The target is a DUF3572 family protein from Rhodobacterales.

Target sequence: MQRSRQAINREAAEVIGIQALGWLATQDDILMAFLGATGASMDDLRRGATDHAFLASVLGFLGNDDDWIRAFCDEVGLPYEQPMLAMQMLAGPSMMHWT

Starting nanobody, numbered sequentially along the chain: EVQLVESGGRLVRTGGSLRLSCAASGFTFNKLIMGWFRQAPGKEREVVAAIDILLDLPWHADFVKGRFTISRDNAKNTVYLQMNSLKPEDTAVYYCAARPLFGRGGPRDGKIYWGQGTQVTVSS

Co-folded model of the target and the binder:
Amino acid sequence: MQRSRQAINREAAEVIGIQALGWLATQDDILMAFLGATGASMDDLRRGATDHAFLASVLGFLGNDDDWIRAFCDEVGLPYEQPMLAMQMLAGPSMMHWT
Amino acid sequence: EVQLVESGGRLVRTGGSLRLSCAASGFTFNKLIMGWFRQAPGKEREVVAAIDILLDLPWHADFVKGRFTISRDNAKNTVYLQMNSLKPEDTAVYYCAARPLFGRGGPRDGKIYWGQGTQVTVSS
Repeated sequence: MQRSRQAINREAAEVIGIQALGWLATQDDILMAFLGATGASMDDLRRGATDHAFLASVLGFLGNDDDWIRAFCDEVGLPYEQPMLAMQMLAGPSMMHWT
Repeated sequence: EVQLVESGGRLVRTGGSLRLSCAASGFTFNKLIMGWFRQAPGKEREVVAAIDILLDLPWHADFVKGRFTISRDNAKNTVYLQMNSLKPEDTAVYYCAARPLFGRGGPRDGKIYWGQGTQVTVSS
């Protein structure tokens, strides 16, 4: 079994981002920290599932704490390196295309 | 209410260096992607560099890679563009831009906010 050290594809990154958003919504303390750091509203969270830049922000925020990453990955069944690979896949294109 | 103020543009000689600054006020800074664009006379405005503020993740266009560096200072709500090895073709008005990651109407519906521009002139 080859756990991917290689690039994660876009579709897999989207799924991981959506899973992270859903998980974040169940984590009261982490959710409050995210809303405070970003100024996002609960409405923004509901709409963010289709926005790659927003999903990357969620994944990047979770990456600030190894315990958060482990808890998320353990719950959804992901290798621990997958959230940051997904973040990188989702973030890059959003900075090149401002329209 | 929201404002981007560029500074630092001036005349410099070929091979010289210059640092541009852009102070953002009225924003939640961590929700922004910020960037620098430039427009030379008779040319279209083009993106030079950008940075995701929350992630501290920079991006640079190929034509400036290795010469220009974008960075941020969260304490001052400011983004910088360090410009080294300047060439006459870098002569342009440089514009700071901010794009909220979310806003009215939902994610990615945020307006692009522009500064007034700062002139950079590179002489032979």

All structures and binding changes described here are computational predictions, not experimental observations.

## Trial 1: Position 97

Ala97→Tyr, at the base of the binder's CDR3, lowers predicted affinity. Alanine lies against target Trp98, whereas the tyrosine variant cannot be placed reliably on the target. A large ring probably crowds the space that Trp98 occupies. The starting sequence remains the working design.

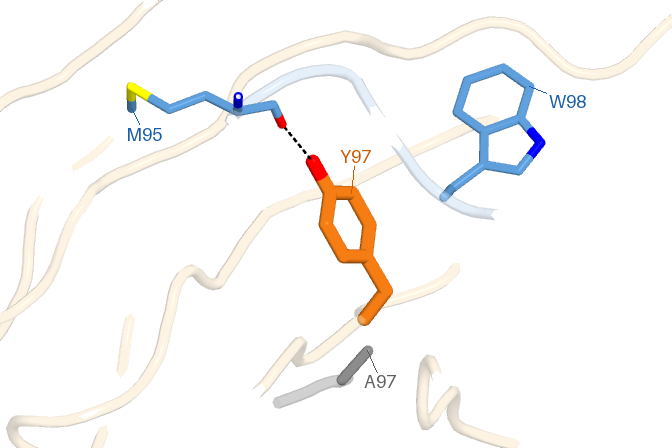
Ala97→Tyr beside target Met95 and Trp98, with the old side chain gray, the new one orange and target residues blue. Each close-up shows one of several predicted models, with close polar atoms joined by dashes; only those that persist from model to model count as bonds in the text.

## Trial 2: Positions 54 and 108

With Leu54→Phe in CDR2 and Arg108→Phe in CDR3, predicted binding is stronger. Binder Phe54 keeps leucine's contact with target Ser57 and also reaches Thr38 and Phe61. Where Arg108 only grazes target Asp51, Phe108 rests against target Arg47, Gly48, Asp51 and Phe54.

Either ring could help by burying more surface, though binder Asn30 loses its hydrogen bond to the target Ala37 backbone. Both mutations enter the working design.

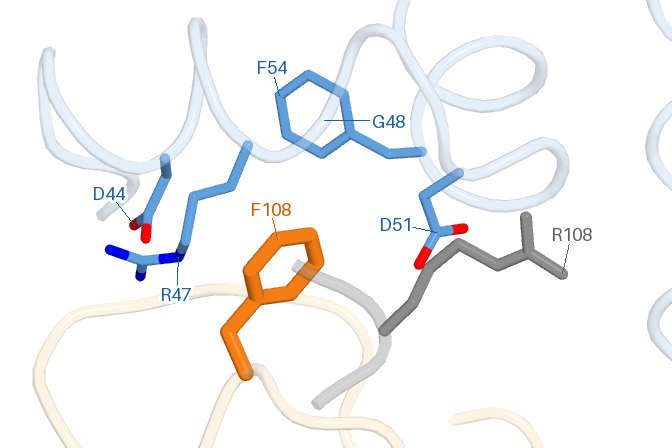
Arg108→Phe near target Arg47, Gly48, Asp51 and Phe54, with the old binder overlaid on the new pose.

## Trial 3: Position 50

Predicted affinity falls with Ala50→Pro in CDR2. Both residues contact target Met95 and Trp98, but contacts shift elsewhere, and binder Phe108 leaves target Asp51 and Phe54. Proline restricts the backbone and lacks an amide hydrogen, so it may distort the supporting strand. Ala50 stays.

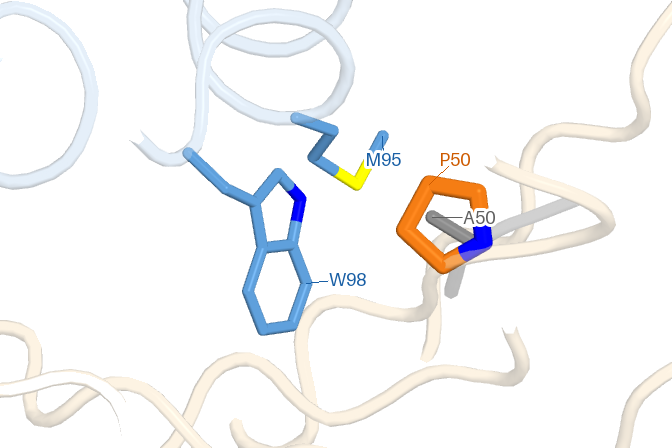
Ala50→Pro beside target Met95 and Trp98.

## Trial 4: Position 105

Gly105→Val in CDR3 leaves predicted affinity essentially unchanged. Neither residue engages the target consistently. Elsewhere, binder Asn30 regains its hydrogen bond and Leu101 meets target Ala53, while Phe108 loses target Phe54. The mutation is not adopted.

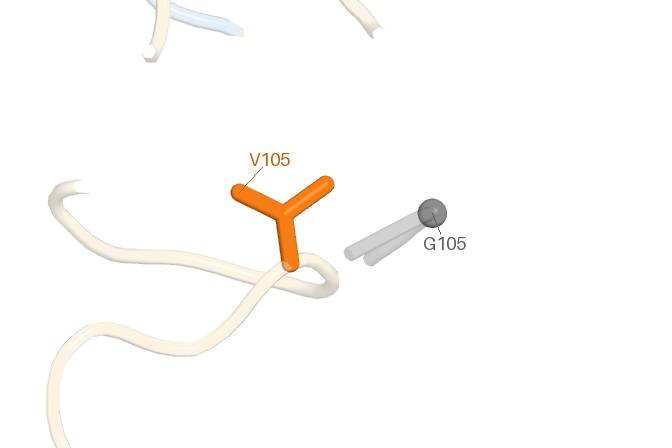
Gly105→Val, with the old binder overlaid on the new pose and no target residue close enough to draw.

## Trial 5: Position 108

The reversion Phe108→Arg in CDR3 makes little difference to predicted binding. Arginine holds none of the ring's contacts with target Arg47, Gly48, Asp51 and Phe54, so these appear dispensable. The gain in trial 2 therefore probably comes from Leu54→Phe. The working design keeps Phe108.

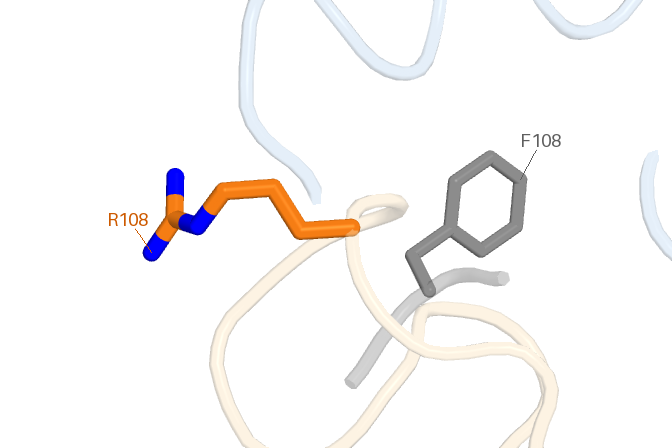
Phe108→Arg, with the old binder superposed on the new pose and no target residue in range.

## Trial 6: Positions 33 and 54

Combining Ile33→Asn in CDR1 with Phe54→Tyr in CDR2 makes predicted binding much weaker. In the working design, Ile33 contacts target Trp98, and binder Phe54 meets target Thr38, Ser57 and Phe61. The variant has no dependable bound arrangement. Both mutations add polar groups that may be costly to bury, but their effects cannot be separated. Neither is kept.

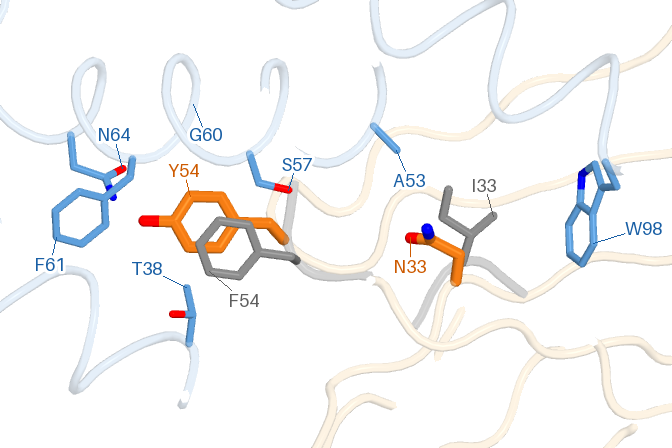
Ile33→Asn and Phe54→Tyr, overlaid on the earlier design's pose, near target Thr38, Ser57, Phe61 and Trp98.

## Trial 7: Positions 99 and 105

Arg99→Lys and Gly105→Val, both in CDR3, are together expected to enhance affinity. Lysine preserves arginine's contact with target Trp98 and adds hydrogen bonds to the backbone of Ser94 and His97, while position 105 still has no lasting contact. Among other shifts, binder Ile33 reaches target Ser94, and Asn30 again bonds to target Ala37.

Because Gly105→Val alone is neutral, lysine is the likelier cause, perhaps because its compact ammonium group fits among the backbone carbonyls. Both mutations are carried forward.

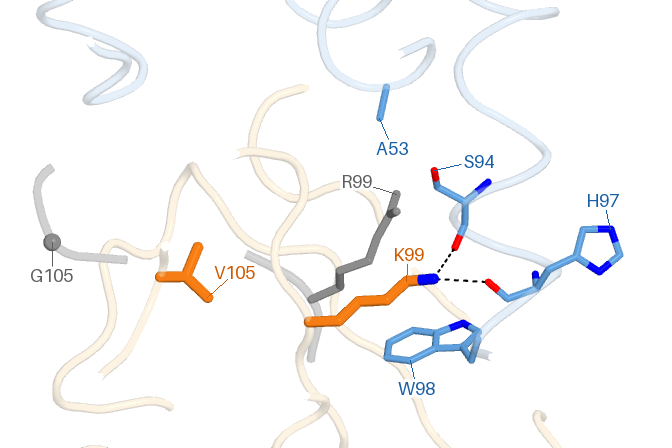
Arg99→Lys and Gly105→Val with target Ala53, Ser94, His97 and Trp98.

## Trial 8: Position 32

After Leu32→Tyr in CDR1, predicted affinity is about the same. Neither side chain settles against the target, and the loss of binder Leu101's contact with target Ala53 has no evident cost. Leu32 is retained.

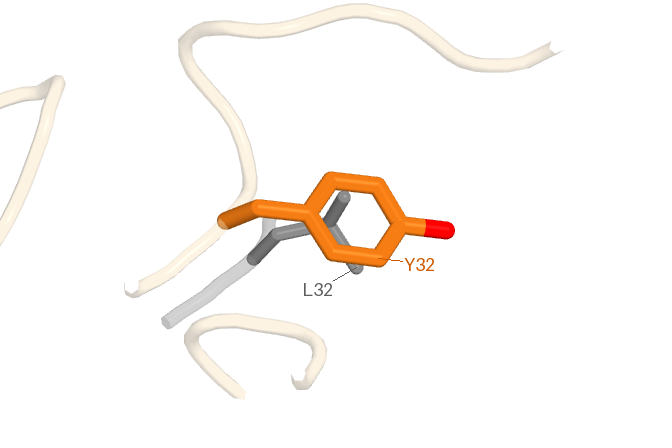
Leu32→Tyr, with no target residue near enough to show.

## Trial 9: Position 106

The modelled interaction gets stronger with Gly106→Leu in CDR3. Contacts do not explain this, since neither residue has a persistent partner on the target. Replacing a flexible glycine might steady the loop. Leu106 joins the working design.

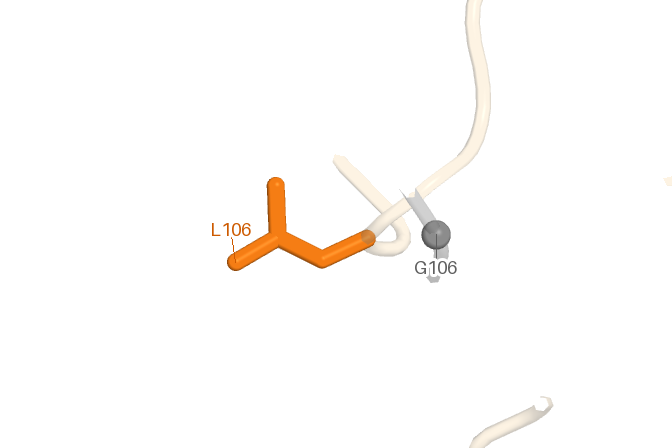
Gly106→Leu, with no target residue within drawing distance.

## Trial 10: Position 102

Predicted affinity rises with Phe102→Trp in CDR3. Phenylalanine contacts target Ala40 and Phe54. Tryptophan keeps these, extends to Thr38, Asp44, Ala53 and Ser57, and forms a hydrogen bond to Ser57. The indole seems to suit this partly polar patch by combining a broader face with an NH donor. Trp102 is adopted.

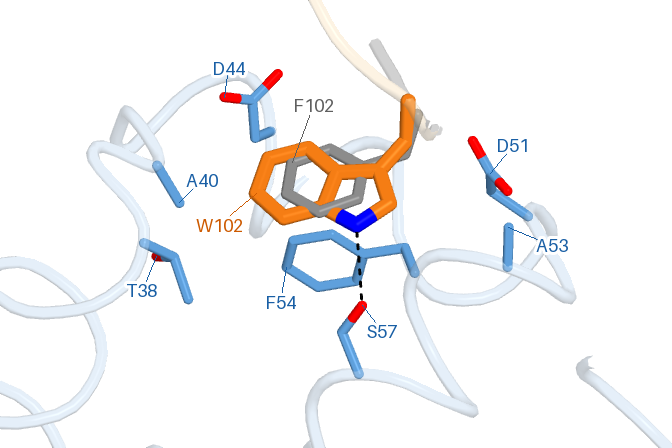
Phe102→Trp among target Thr38, Ala40, Asp44, Ala53, Phe54 and Ser57.

## Trial 11: Position 55

Leu55→Ile in CDR2 has no appreciable effect on predicted binding. Isoleucine maintains the contacts with target Gly60 and Met87 but gives up Ala56, suggesting some tolerance of aliphatic shape here. Leu55 stays.

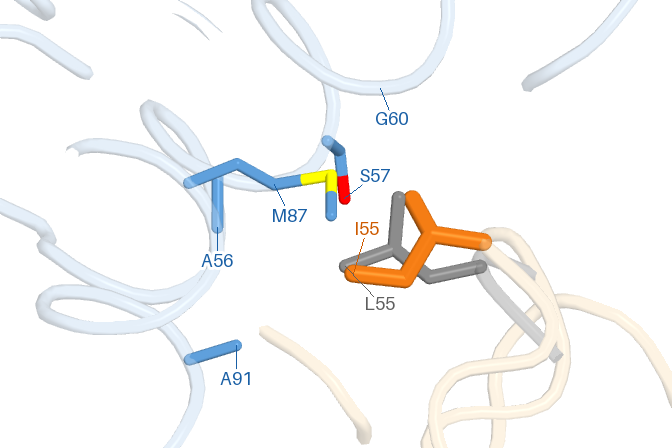
Leu55→Ile near target Ala56, Gly60 and Met87.

## Trial 12: Position 33

With Ile33→Ala in CDR1, predicted affinity falls sharply. Isoleucine spans target Ser94, Met95 and Trp98, while alanine reaches only Trp98, probably leaving a gap in the hydrophobic packing. Binder Trp102 also loses its packing against target Ser57. A new salt bridge from binder Lys31 to target Asp44 does not compensate, and Ile33 is retained.

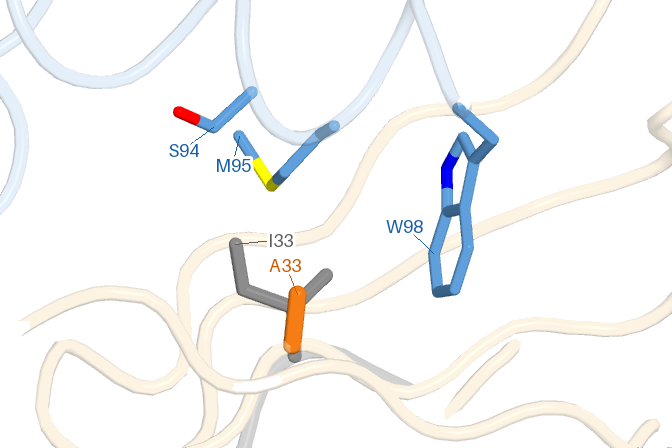
Ile33→Ala beside target Ser94, Met95 and Trp98.

## Trial 13: Positions 55 and 102

Pairing Leu55→Ile in CDR2 with Trp102→Phe in CDR3 is expected to reduce affinity greatly. Ile55 holds only target Met87, losing Ala56 and Gly60. Phe102 keeps just target Thr38 and Phe54, without the hydrogen bond to Ser57. Since Leu55→Ile alone is neutral, removing the indole is probably the main cause, although the mutations may compound each other. Both are discarded.

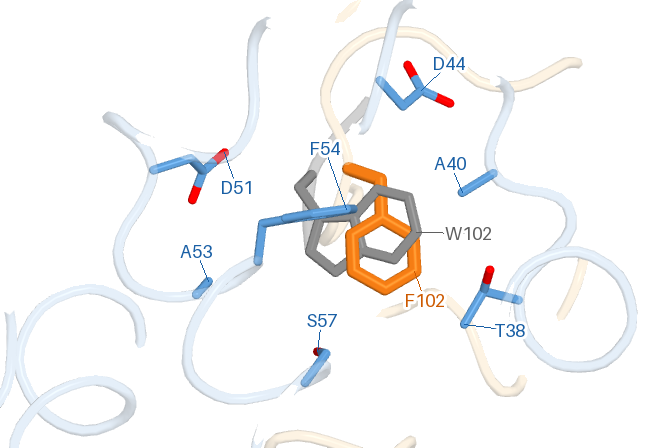
Trp102→Phe near target Thr38, Ala40, Phe54 and Ser57.

## Trial 14: Positions 31 and 102

When Lys31→Leu in CDR1 accompanies Trp102→Phe in CDR3, predicted affinity is far lower. Either residue at position 31 only brushes the target around Thr38. Phe102 now lies against target Asp44, Asp51 and Phe54, with a backbone hydrogen bond to Asp51, but loses Thr38, Ala40, Ala53 and Ser57. This fits a preference for tryptophan, though Leu31 may share the cost. The working design is unchanged.

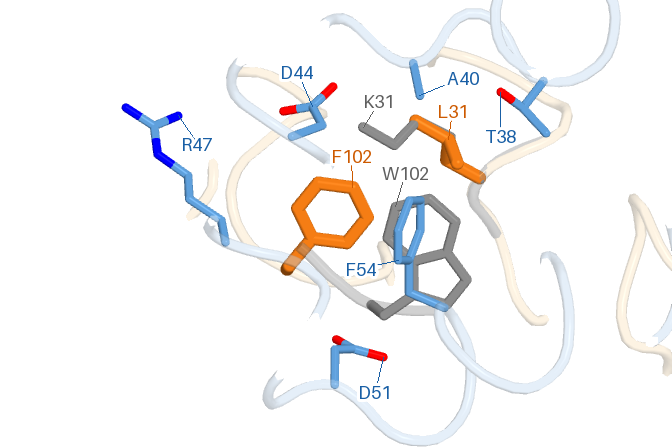
Lys31→Leu and Trp102→Phe near target Thr38, Asp44, Asp51 and Phe54, with the old binder overlaid on the new pose.

## Trial 15: Positions 34 and 54

With Met34→Tyr in CDR1 and Phe54→Gln in CDR2, the modelled interaction gets much weaker. Position 34 has only marginal contact with target Trp98 before and after. Gln54 skims target Ser57 and loses the ring's contacts with Thr38 and Phe61, and binder Asn30's hydrogen bond disappears. Lost aromatic packing is a plausible cause, but the bulkier Tyr34 could also disturb the nanobody's core. Neither mutation is kept.

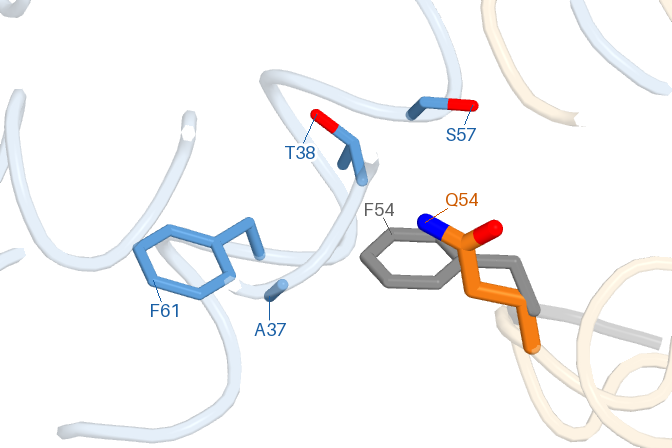
Phe54→Gln beside target Ala37, Thr38, Ser57 and Phe61.

## Trial 16: Positions 50 and 97

Ala50→Gly in CDR2 and Ala97→Leu in CDR3 together give much lower predicted affinity. Ala50 contacts target Met95 and Trp98, whereas glycine scarcely reaches Met95. Leu97, like alanine, meets Trp98, but binder Asn30 loses its hydrogen bond. Removing a methyl group at one position and adding bulk at the other may misshape the pocket for Trp98, though neither effect is isolated. Both alanines stay.

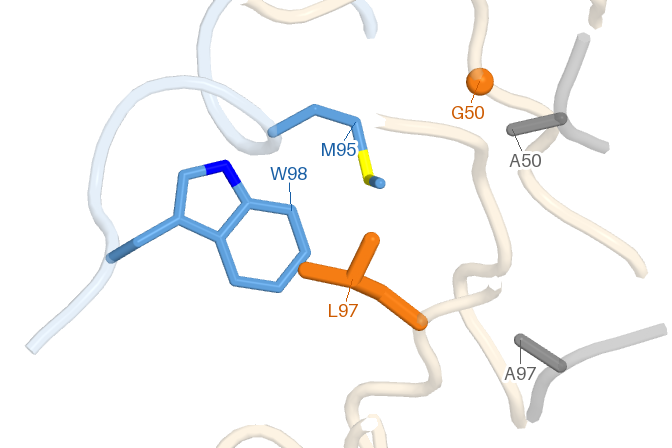
Ala50→Gly and Ala97→Leu beside target Met95 and Trp98.

## Final design and target preferences

The best design is the one reached in trial 10, carrying Leu54→Phe, Arg99→Lys, Phe102→Trp, Gly105→Val, Gly106→Leu and Arg108→Phe. Its predicted binding is much stronger than that of the starting nanobody, and its interface is modelled with confidence.

Final sequence: EVQLVESGGRLVRTGGSLRLSCAASGFTFNKLIMGWFRQAPGKEREVVAAIDIFLDLPWHADFVKGRFTISRDNAKNTVYLQMNSLKPEDTAVYYCAAKPLWGRVLPFDGKIYWGQGTQVTVSS

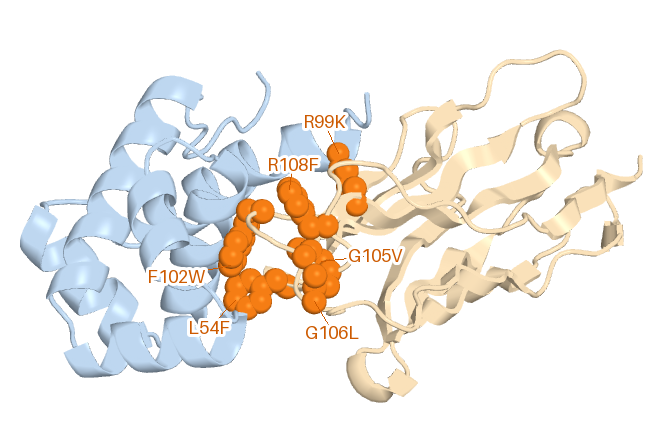
The final complex, with the target pale blue, the binder pale orange and side chains that differ from the start as orange spheres.

Around target Trp98, the predictions favor a closely fitted pocket formed by binder Ile33, Phe37, Ala50, Ala97, Lys99 and Ile112, with binder Leu57 and Trp59 covering nearby Met95. Of the residues tried, this region does best with isoleucine's hydrophobic bulk at 33, small alanines at 50 and 97, and a lysine at 99 that bonds to the target backbone.

On the helical surface around target Thr38 and Ser57, they favor aromatic residues: phenylalanine at binder position 54 to reach target Phe61, and tryptophan at 102 for broad coverage and a hydrogen bond to Ser57. Binder position 55 accepts leucine or isoleucine. Leucine is preferred to glycine at 106 despite lacking a stable contact, while the substitutions tried at 32, 105 and 108 matter little on their own.

The predictions argue against shrinking binder Ile33, placing proline at 50 or tyrosine at 97, and giving up Trp102. Polar replacements at 33 and 54, glycine at 50 and leucine at 97 also look unfavorable, although that evidence comes only from paired mutations.